The target is an EthD family reductase from Actinomycetes, possibly a single domain of it, and the starting design is a 92-residue minibinder.

Target sequence: MSYRVIVGYRQPSDPAAFDEYFRTTHVPITSRMPGIVRMSAGRTESFDGSTPEFYEVAQILFESKDSAVAAVGSPEGQAAAADIGNFADGGFVILFSPEEVSFP

Starting design: MPRVELLSIEPKGSPRNNLFATFRVTDGDDVVRWNVNFVRKDGRPFALPFNLDPNSPRSISRRVDLSDEEFEAIKASPEAAEEFLRRYLASQ

Predicted complex (target, then binder):
Amino acid sequence: MSYRVIVGYRQPSDPAAFDEYFRTTHVPITSRMPGIVRMSAGRTESFDGSTPEFYEVAQILFESKDSAVAAVGSPEGQAAAADIGNFADGGFVILFSPEEVSFP
Amino acid sequence: MPRVELLSIEPKGSPRNNLFATFRVTDGDDVVRWNVNFVRKDGRPFALPFNLDPNSPRSISRRVDLSDEEFEAIKASPEAAEEFLRRYLASQ
């Protein structure tokens, strides 16, 4: 069963600096983790124009829970975890989620 | 009575003075790995604690502001780093 690691980043103190560092530095570091099937990320929006609880959401898809665990525990995964401190000064949430339902 | 043991604390990433700490937290038979980024950004020290245990339903990392004295103590002493995480976990 495919497996997701989901990161919700809370509002950073400097959104422009967050956007630049995340895109140009953090994503390349994260991309070195073994076993990634797909990674996607984006800033969030509210339909009413209010500030969302999370500023940015990232999703990393793996083919199994075991693959996700191996990636997180790898040297590349540890480098990605260590890099979060360089840009995510608003805090964040990490979710570990099997893909129990998917369409198509 | 969770037991907090520092496994490693080392400079990682960029910029200077960012430390990545790994801890083992033991509560009875439950063993969970915790990480903390100890960061100094624009002269302001803070911590971002979290865990990467897939058996935990979620990990929340809220920024914890530190004094300069706390940050320097953590750099110098495994006991100070362990006490930081112990206090953080008690506040959850």

The binder lies along a target strand, with Ser59 and Ser61 making backbone hydrogen bonds to target Ile94 and Phe92. Binder Leu48, Phe50, Leu52 and Pro54 cover a hydrophobic patch that includes target Val72, Phe92, Ile94 and Phe96. Binder Asn18, Phe20 and Asn37 meet the helical stretch from target Ala81 to Asn86. Among the charges, binder Lys41 pairs with target Asp89, while binder Arg62 sits near the equally positive target Arg10.

All structures and changes in binding described here come from computation, and none has been checked by measurement. Each mutant is built on, and compared with, the parent sequence, meaning the best design up to that point. Mutations are always in the binder.

## Asn18 and Leu48

Asn18→Glu/Leu48→Val underperforms the parent sequence in silico. In the parent, Asn18 hydrogen-bonds to target Asn86 and Leu48 rests on target Phe92. The mutant cannot be placed reliably on the target, so its contacts are unknown. Either the new charge or the shorter hydrophobic side chain could be responsible.

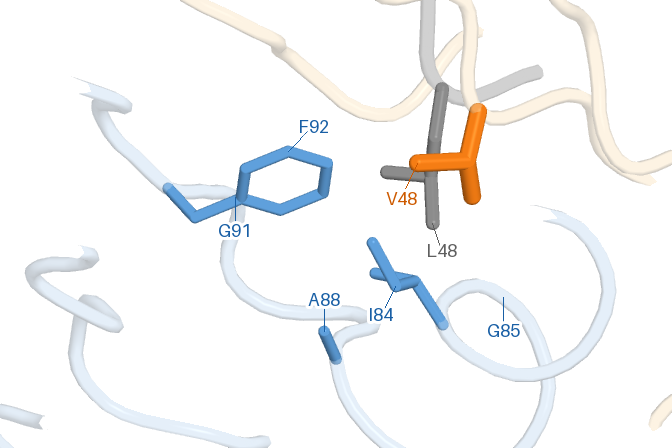
Leu48→Val near target Ile84, Gly85 and Phe92, with the old side chain in gray, the new one in orange and target residues in blue. The close-ups each come from a single predicted structure, whose polar contacts are dashed; the text counts only contacts that most of the models share.

## Asn37 and Arg62

With Asn37→Leu/Arg62→Phe, computed binding stays about level. Leucine gives up the hydrogen bond to the backbone of target Ala81 and the contact with Gly85, but keeps Ala82 and reaches Ile84. Phe62 removes a like charge beside target Arg10, which it only grazes, and binder Phe20 picks up target Gln78. Gains and losses may cancel, and the parent stays.

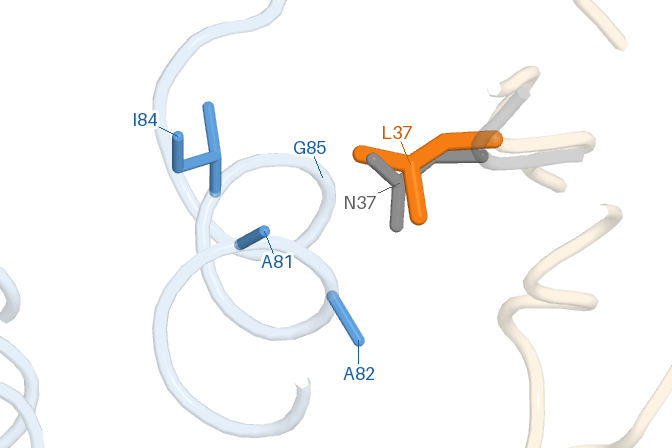
Asn37→Leu beside target Ala81, Ala82, Ile84 and Gly85.

## Phe50 and Pro54

Phe50→Val/Pro54→Val performs much like the parent in silico and is not kept. The phenylalanine spans target Ala81, Phe92 and Ile94, whereas the smaller valine reaches only Phe92. Val54 takes over the proline's contacts with target Val69 and Phe96, and binder Asn18 now touches target Gly85. The reduced coverage has no evident net cost here.

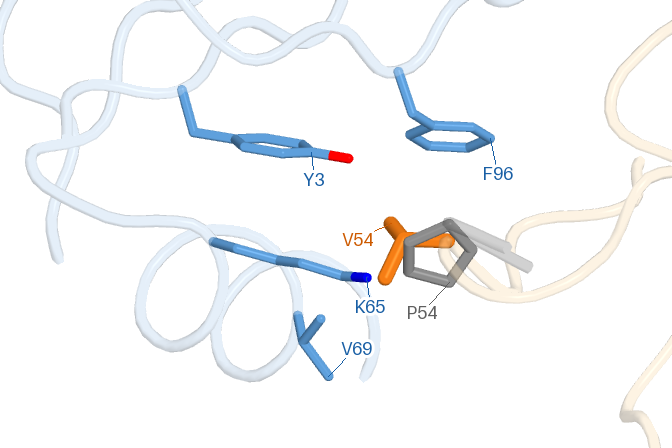
Pro54→Val among target Tyr3, Lys65, Val69 and Phe96.

## Phe20 and Pro57

Computed binding goes up sharply with Phe20→Tyr/Pro57→Gly. Tyrosine keeps the ring against target Ala81 and Ala82 and adds a hydrogen bond to Gln78. In the binder loop, Pro57 has no lasting target contact, but Gly57 forms a backbone hydrogen bond with target Phe96. Glycine is flexible and has the backbone NH that proline lacks, which plausibly lets the strand pairing extend. Either mutation could supply the gain, and both enter the parent sequence.

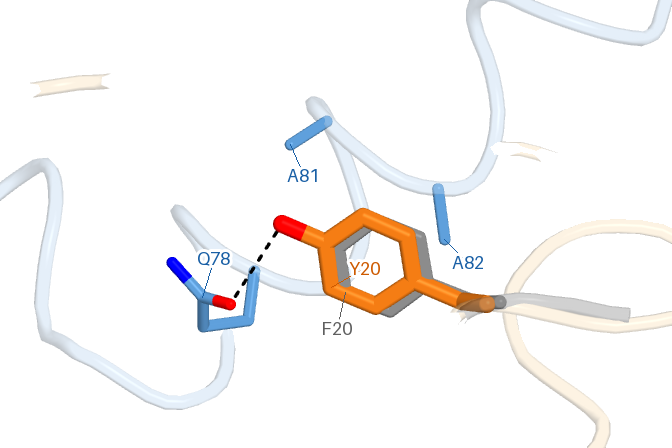
Phe20→Tyr next to target Gln78, Ala81 and Ala82.

## Tyr20 and Ser61

Tyr20→Ile/Ser61→Asp underperforms badly in silico, and no trustworthy pose emerges. Isoleucine has neither the ring that lies on target Ala81 and Ala82 nor the hydroxyl that bonds to Gln78. Aspartate puts a charge where Ser61 pairs with and lies against target Phe92. Both are plausible liabilities.

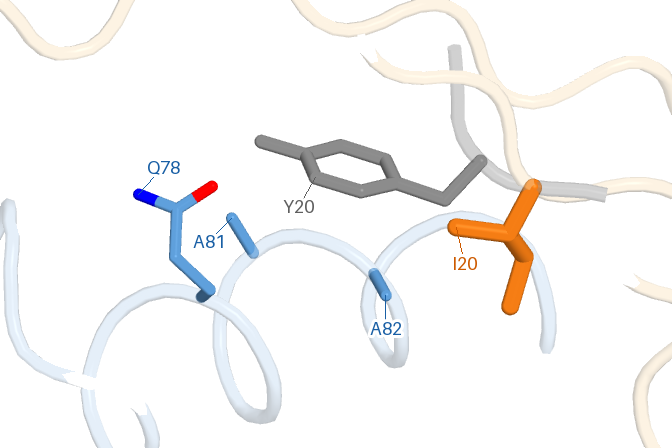
Tyr20→Ile with target Gln78, Ala81 and Ala82.

## Phe46 and Phe50

For Phe46→Trp/Phe50→Val, computed binding goes down steeply. Val50 again keeps only target Phe92, losing Ala81 and Ile94. Trp46 still lies against target Asp89, but binder Lys41 loses its salt bridge to that residue, while binder Arg63 comes into contact with it. Since Val50 was tolerated earlier, the bulky tryptophan is a suspect, although the parent and the accompanying mutation both differ.

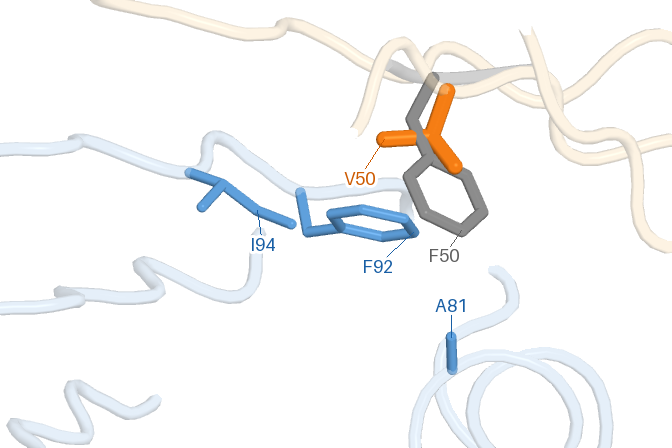
Phe50→Val facing target Ala81, Phe92 and Ile94.

## Phe50 and Arg62

Phe50→Tyr/Arg62→Ala also underperforms by a wide margin in silico. Tyr50 stays on target Phe92 and Ile94 and hydrogen-bonds to the backbone of Ala81. Neither Arg62 nor Ala62 holds a target contact in this background. Binder Asn37 loses target Ala82, and binder Arg63 loses a salt bridge to target Asp89, which binder Lys41 now leans on. Fitting a hydroxyl into this hydrophobic site may disturb its neighbors more than the new bond repays.

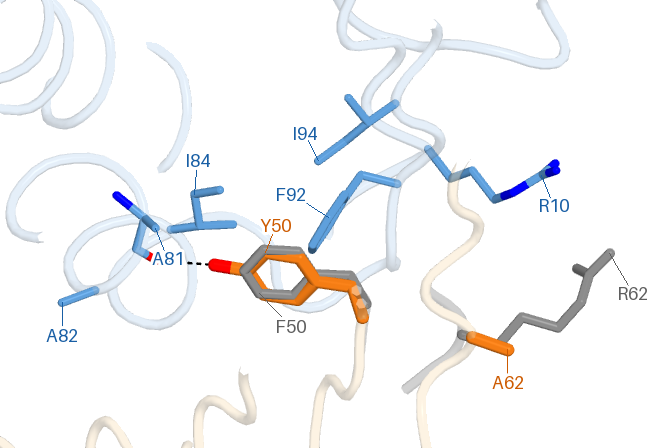
Phe50→Tyr/Arg62→Ala with target Arg10, Ala81, Ala82, Ile84, Phe92 and Ile94.

## Gly13 and Leu52

Computed binding goes down with Gly13→Ala/Leu52→Asn. Ala13 brushes target Asn86, where glycine has no stable contact. Asn52 touches target Val72 just as leucine does, so no lost contact explains the result. A polar amide is probably a poorer partner for this nonpolar surface.

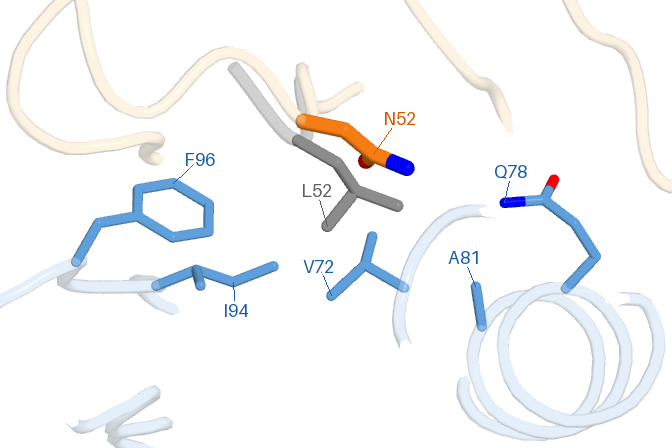
Leu52→Asn near target Val72, Ile94 and Phe96.

## Ser14 and Asn17

Ser14→Pro/Asn17→Asp leaves computed binding essentially unchanged, and the parent stays. Ser14 only skims target Tyr21, Asp83 and Asn86, and proline gives up those marginal contacts. Position 17 has no steady hold on the target with either side chain. These two loop positions appear to contribute little.

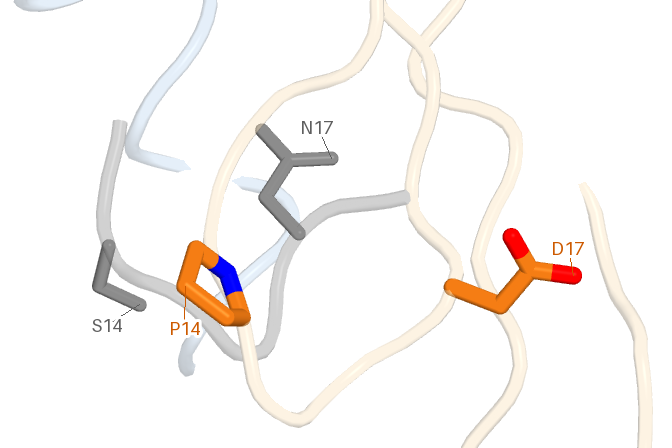
Ser14→Pro/Asn17→Asp, with the old binder overlaid on the new pose and no target residue near enough to draw.

## Gly13 and Ile60

Gly13→Ala/Ile60→Asp outperforms the parent in silico. Asp60 keeps the isoleucine's contact with target Val93 and adds a salt bridge to target Arg10, while Ala13 makes no persistent contact. Binder Arg58 also settles onto target Val93, although this brings its charge near Arg10. At target Asp89, binder Lys41 gains a contact and binder Arg63 loses its salt bridge. The new charge pair is the likeliest source of the gain, and both mutations are carried forward.

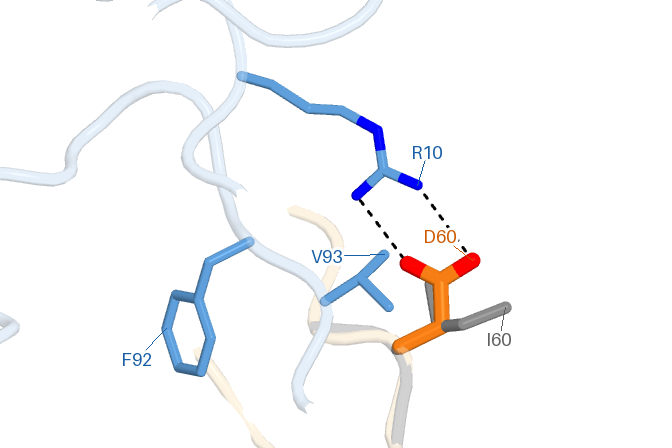
Ile60→Asp with target Arg10, Phe92 and Val93.

## Asn37 and Ser61

A large drop in computed binding follows Asn37→Glu/Ser61→Lys, which yields no dependable pose. In the parent, Asn37 bonds to the backbone of target Ala81 and touches Ala82 and Gly85, while Ser61 sits against target Phe92. Neither site offers an obvious partner for a long, charged side chain. Both charges have now fared poorly at position 61, though each came with a second mutation.

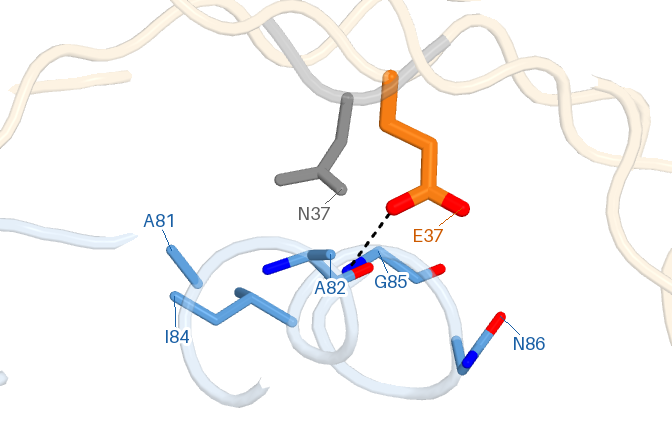
Asn37→Glu beside target Ala81, Ala82, Ile84, Gly85 and Asn86.

## Leu48 and Ser59

In silico, Leu48→Val/Ser59→Asn underperforms heavily. Val48 still touches target Phe92, and Asn59 keeps the backbone bond to target Ile94 while also pressing against that residue. The losses lie elsewhere: binder Asn37 leaves target Ala82, and binder Arg58 leaves target Val93. A shorter residue at 48 or a larger one at 59 may shift how the binder sits.

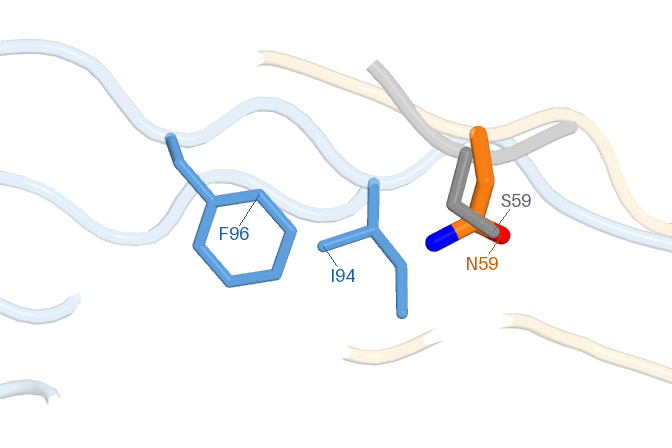
Ser59→Asn next to target Ile94 and Phe96.

## Glu10 and Leu48

Computed binding goes far down with Glu10→Asp/Leu48→Glu. Binder position 10 has no regular target contact before or after, and Glu48 touches target Phe92 as leucine does. The contacts alone do not account for the drop, but a carboxylate beside an aromatic ring and near the acidic target Asp89 is likely to be unfavorable.

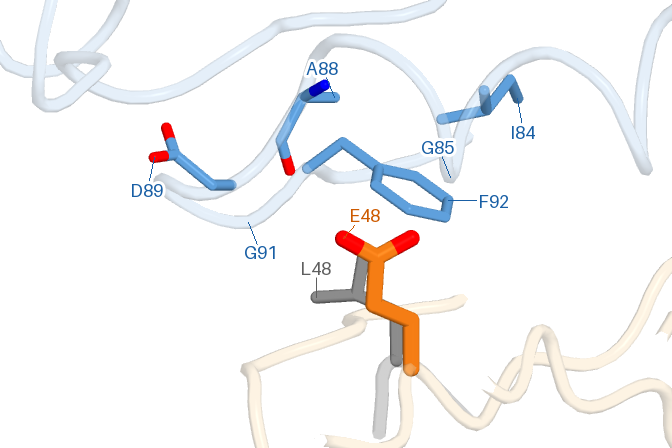
Leu48→Glu among target Ile84, Gly85, Asp89 and Phe92.

## Leu48 and Asp53

Leu48→Ser/Asp53→Val strongly underperforms the parent in silico. The small, polar serine scarcely reaches target Phe92. Val53 drops the aspartate's faint contact with target Phe96, and binder Pro54 loses target Lys65. Valine, glutamate and serine at position 48 have all accompanied losses, suggesting that leucine's length and hydrophobicity both matter, although none was tested alone.

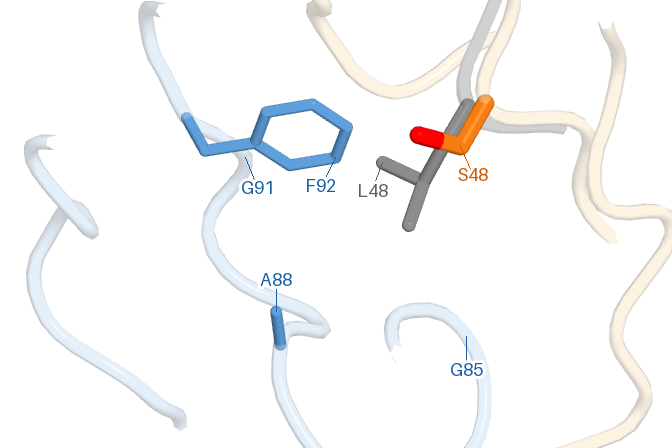
Leu48→Ser near target Gly85, Ala88, Gly91 and Phe92.

## Arg16 and Asp60

With Arg16→Lys/Asp60→Thr, computed binding goes down. Thr60 keeps target Val93 but cannot form the salt bridge with Arg10, and Lys16 loses the arginine's contact with target Asn86. Binder Pro15 takes up Asn86, and binder Lys12 bonds to the backbone of target Ala82 as binder Asn37 loses that residue. The result fits a useful role for the acid at 60, though position 16 may share the cost.

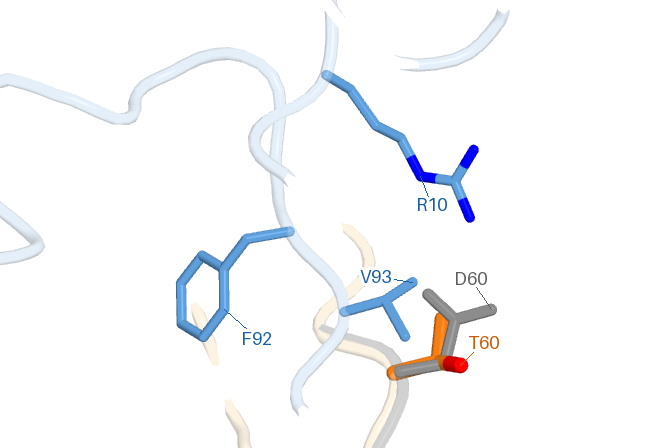
Asp60→Thr with target Arg10, Phe92 and Val93.

## Arg16 and Phe46

Arg16→Glu/Phe46→Gln underperforms in silico. Glu16 no longer reaches target Asn86, and Gln46 makes only glancing contact with target Asp89, against which the phenylalanine rests. Binder Lys41 loses Asp89 as well. Thinner coverage of this part of the target probably explains the decline.

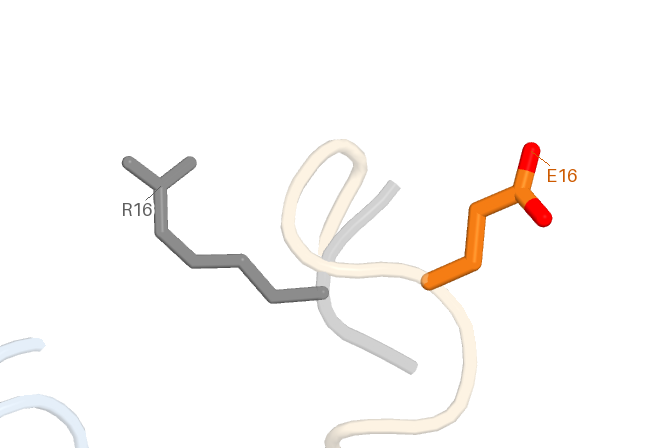
Arg16→Glu, with the old binder superimposed on the new pose and no target residue close enough to show.

## Lys12 and Asn37

Computed binding goes up with Lys12→Leu/Asn37→Phe. Leu12 lies on target Gly85, whereas the lysine has no lasting contact in the parent. Phe37 gives up the hydrogen bond to target Ala81, keeps Ala82 and Gly85, and extends to Ile84 and Phe92. Binder Leu48 gains target Asp89. Meanwhile, binder Asn18 loses its bond to target Asn86, and binder Tyr20 loses both target Gln78 and Ala81. Broader hydrophobic coverage seems to outweigh the lost hydrogen bonds, and both mutations join the parent sequence.

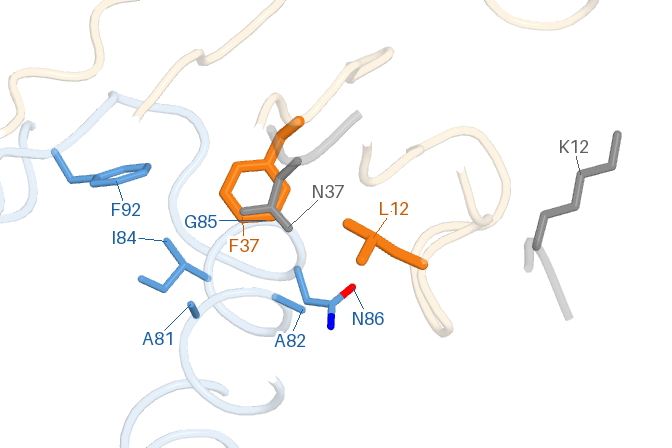
Lys12→Leu/Asn37→Phe with target Ala81, Ala82, Ile84, Gly85, Asn86 and Phe92.

## Arg44 and Tyr88

Arg44→Lys/Tyr88→Phe roughly matches the parent in silico and is not adopted. Both mutations are conservative, one in a binder strand and one in a binder helix, and neither position engages the target before or after.

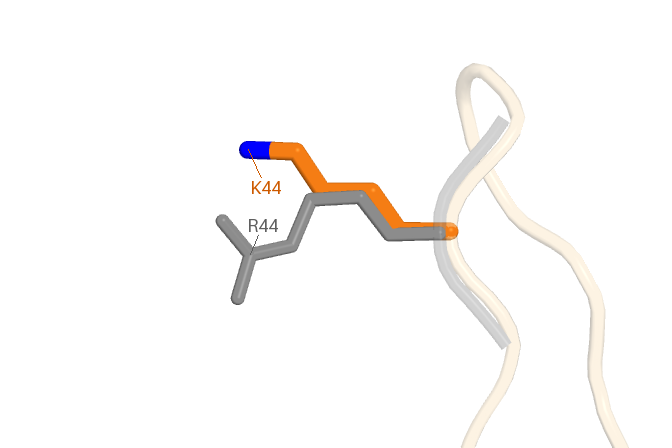
Arg44→Lys, with no target residue within drawing range.

## The resulting design

The best design carries Lys12→Leu/Gly13→Ala/Phe20→Tyr/Asn37→Phe/Pro57→Gly/Ile60→Asp. It far outperforms the starting design in silico, and its interface is predicted with confidence.

Final sequence: MPRVELLSIEPLASPRNNLYATFRVTDGDDVVRWNVFFVRKDGRPFALPFNLDPNSGRSDSRRVDLSDEEFEAIKASPEAAEEFLRRYLASQ

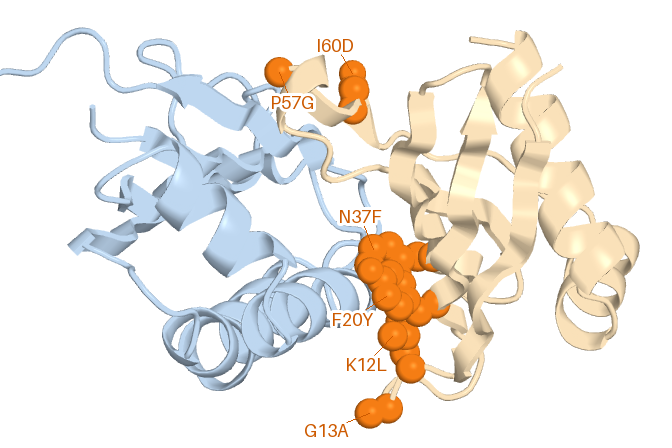
The whole final complex, with the target in pale blue, the binder in pale orange and side chains that differ from the start as orange spheres.

## What the predictions favor

Because mutations came in pairs, preferences at single positions are inferences. The predictions favor backbone pairing along the target strand, from binder Gly57, Ser59 and Ser61 to target Phe96, Ile94 and Phe92. Glycine suits position 57, and small, neutral side chains suit 59 and 61. An acid at binder position 60 complements target Arg10, near which binder Arg58 and Arg62 remain as like charges.

Beside the strand, the models favor nonpolar side chains. Binder Phe37 bridges target Ala82, Ile84, Gly85 and Phe92, flanked by Leu12 on target Gly85 and Tyr20 on target Ala82. Binder Phe50 covers target Phe92 and Ile94, and binder Leu52 covers target Val72 and Phe96. Leucine at 48 and phenylalanine at 46, both ending up against target Asp89, are best retained.

The changes to avoid are those that accompanied predicted losses: charges at binder positions 37 and 61, shorter or polar residues at 48, polar groups at 50 and 52, asparagine at 59, and loss of the ring at 20, the arginine at 16 or the acid at 60. On the target's nonpolar surface, close hydrophobic fit appears to count for more than an extra side-chain hydrogen bond.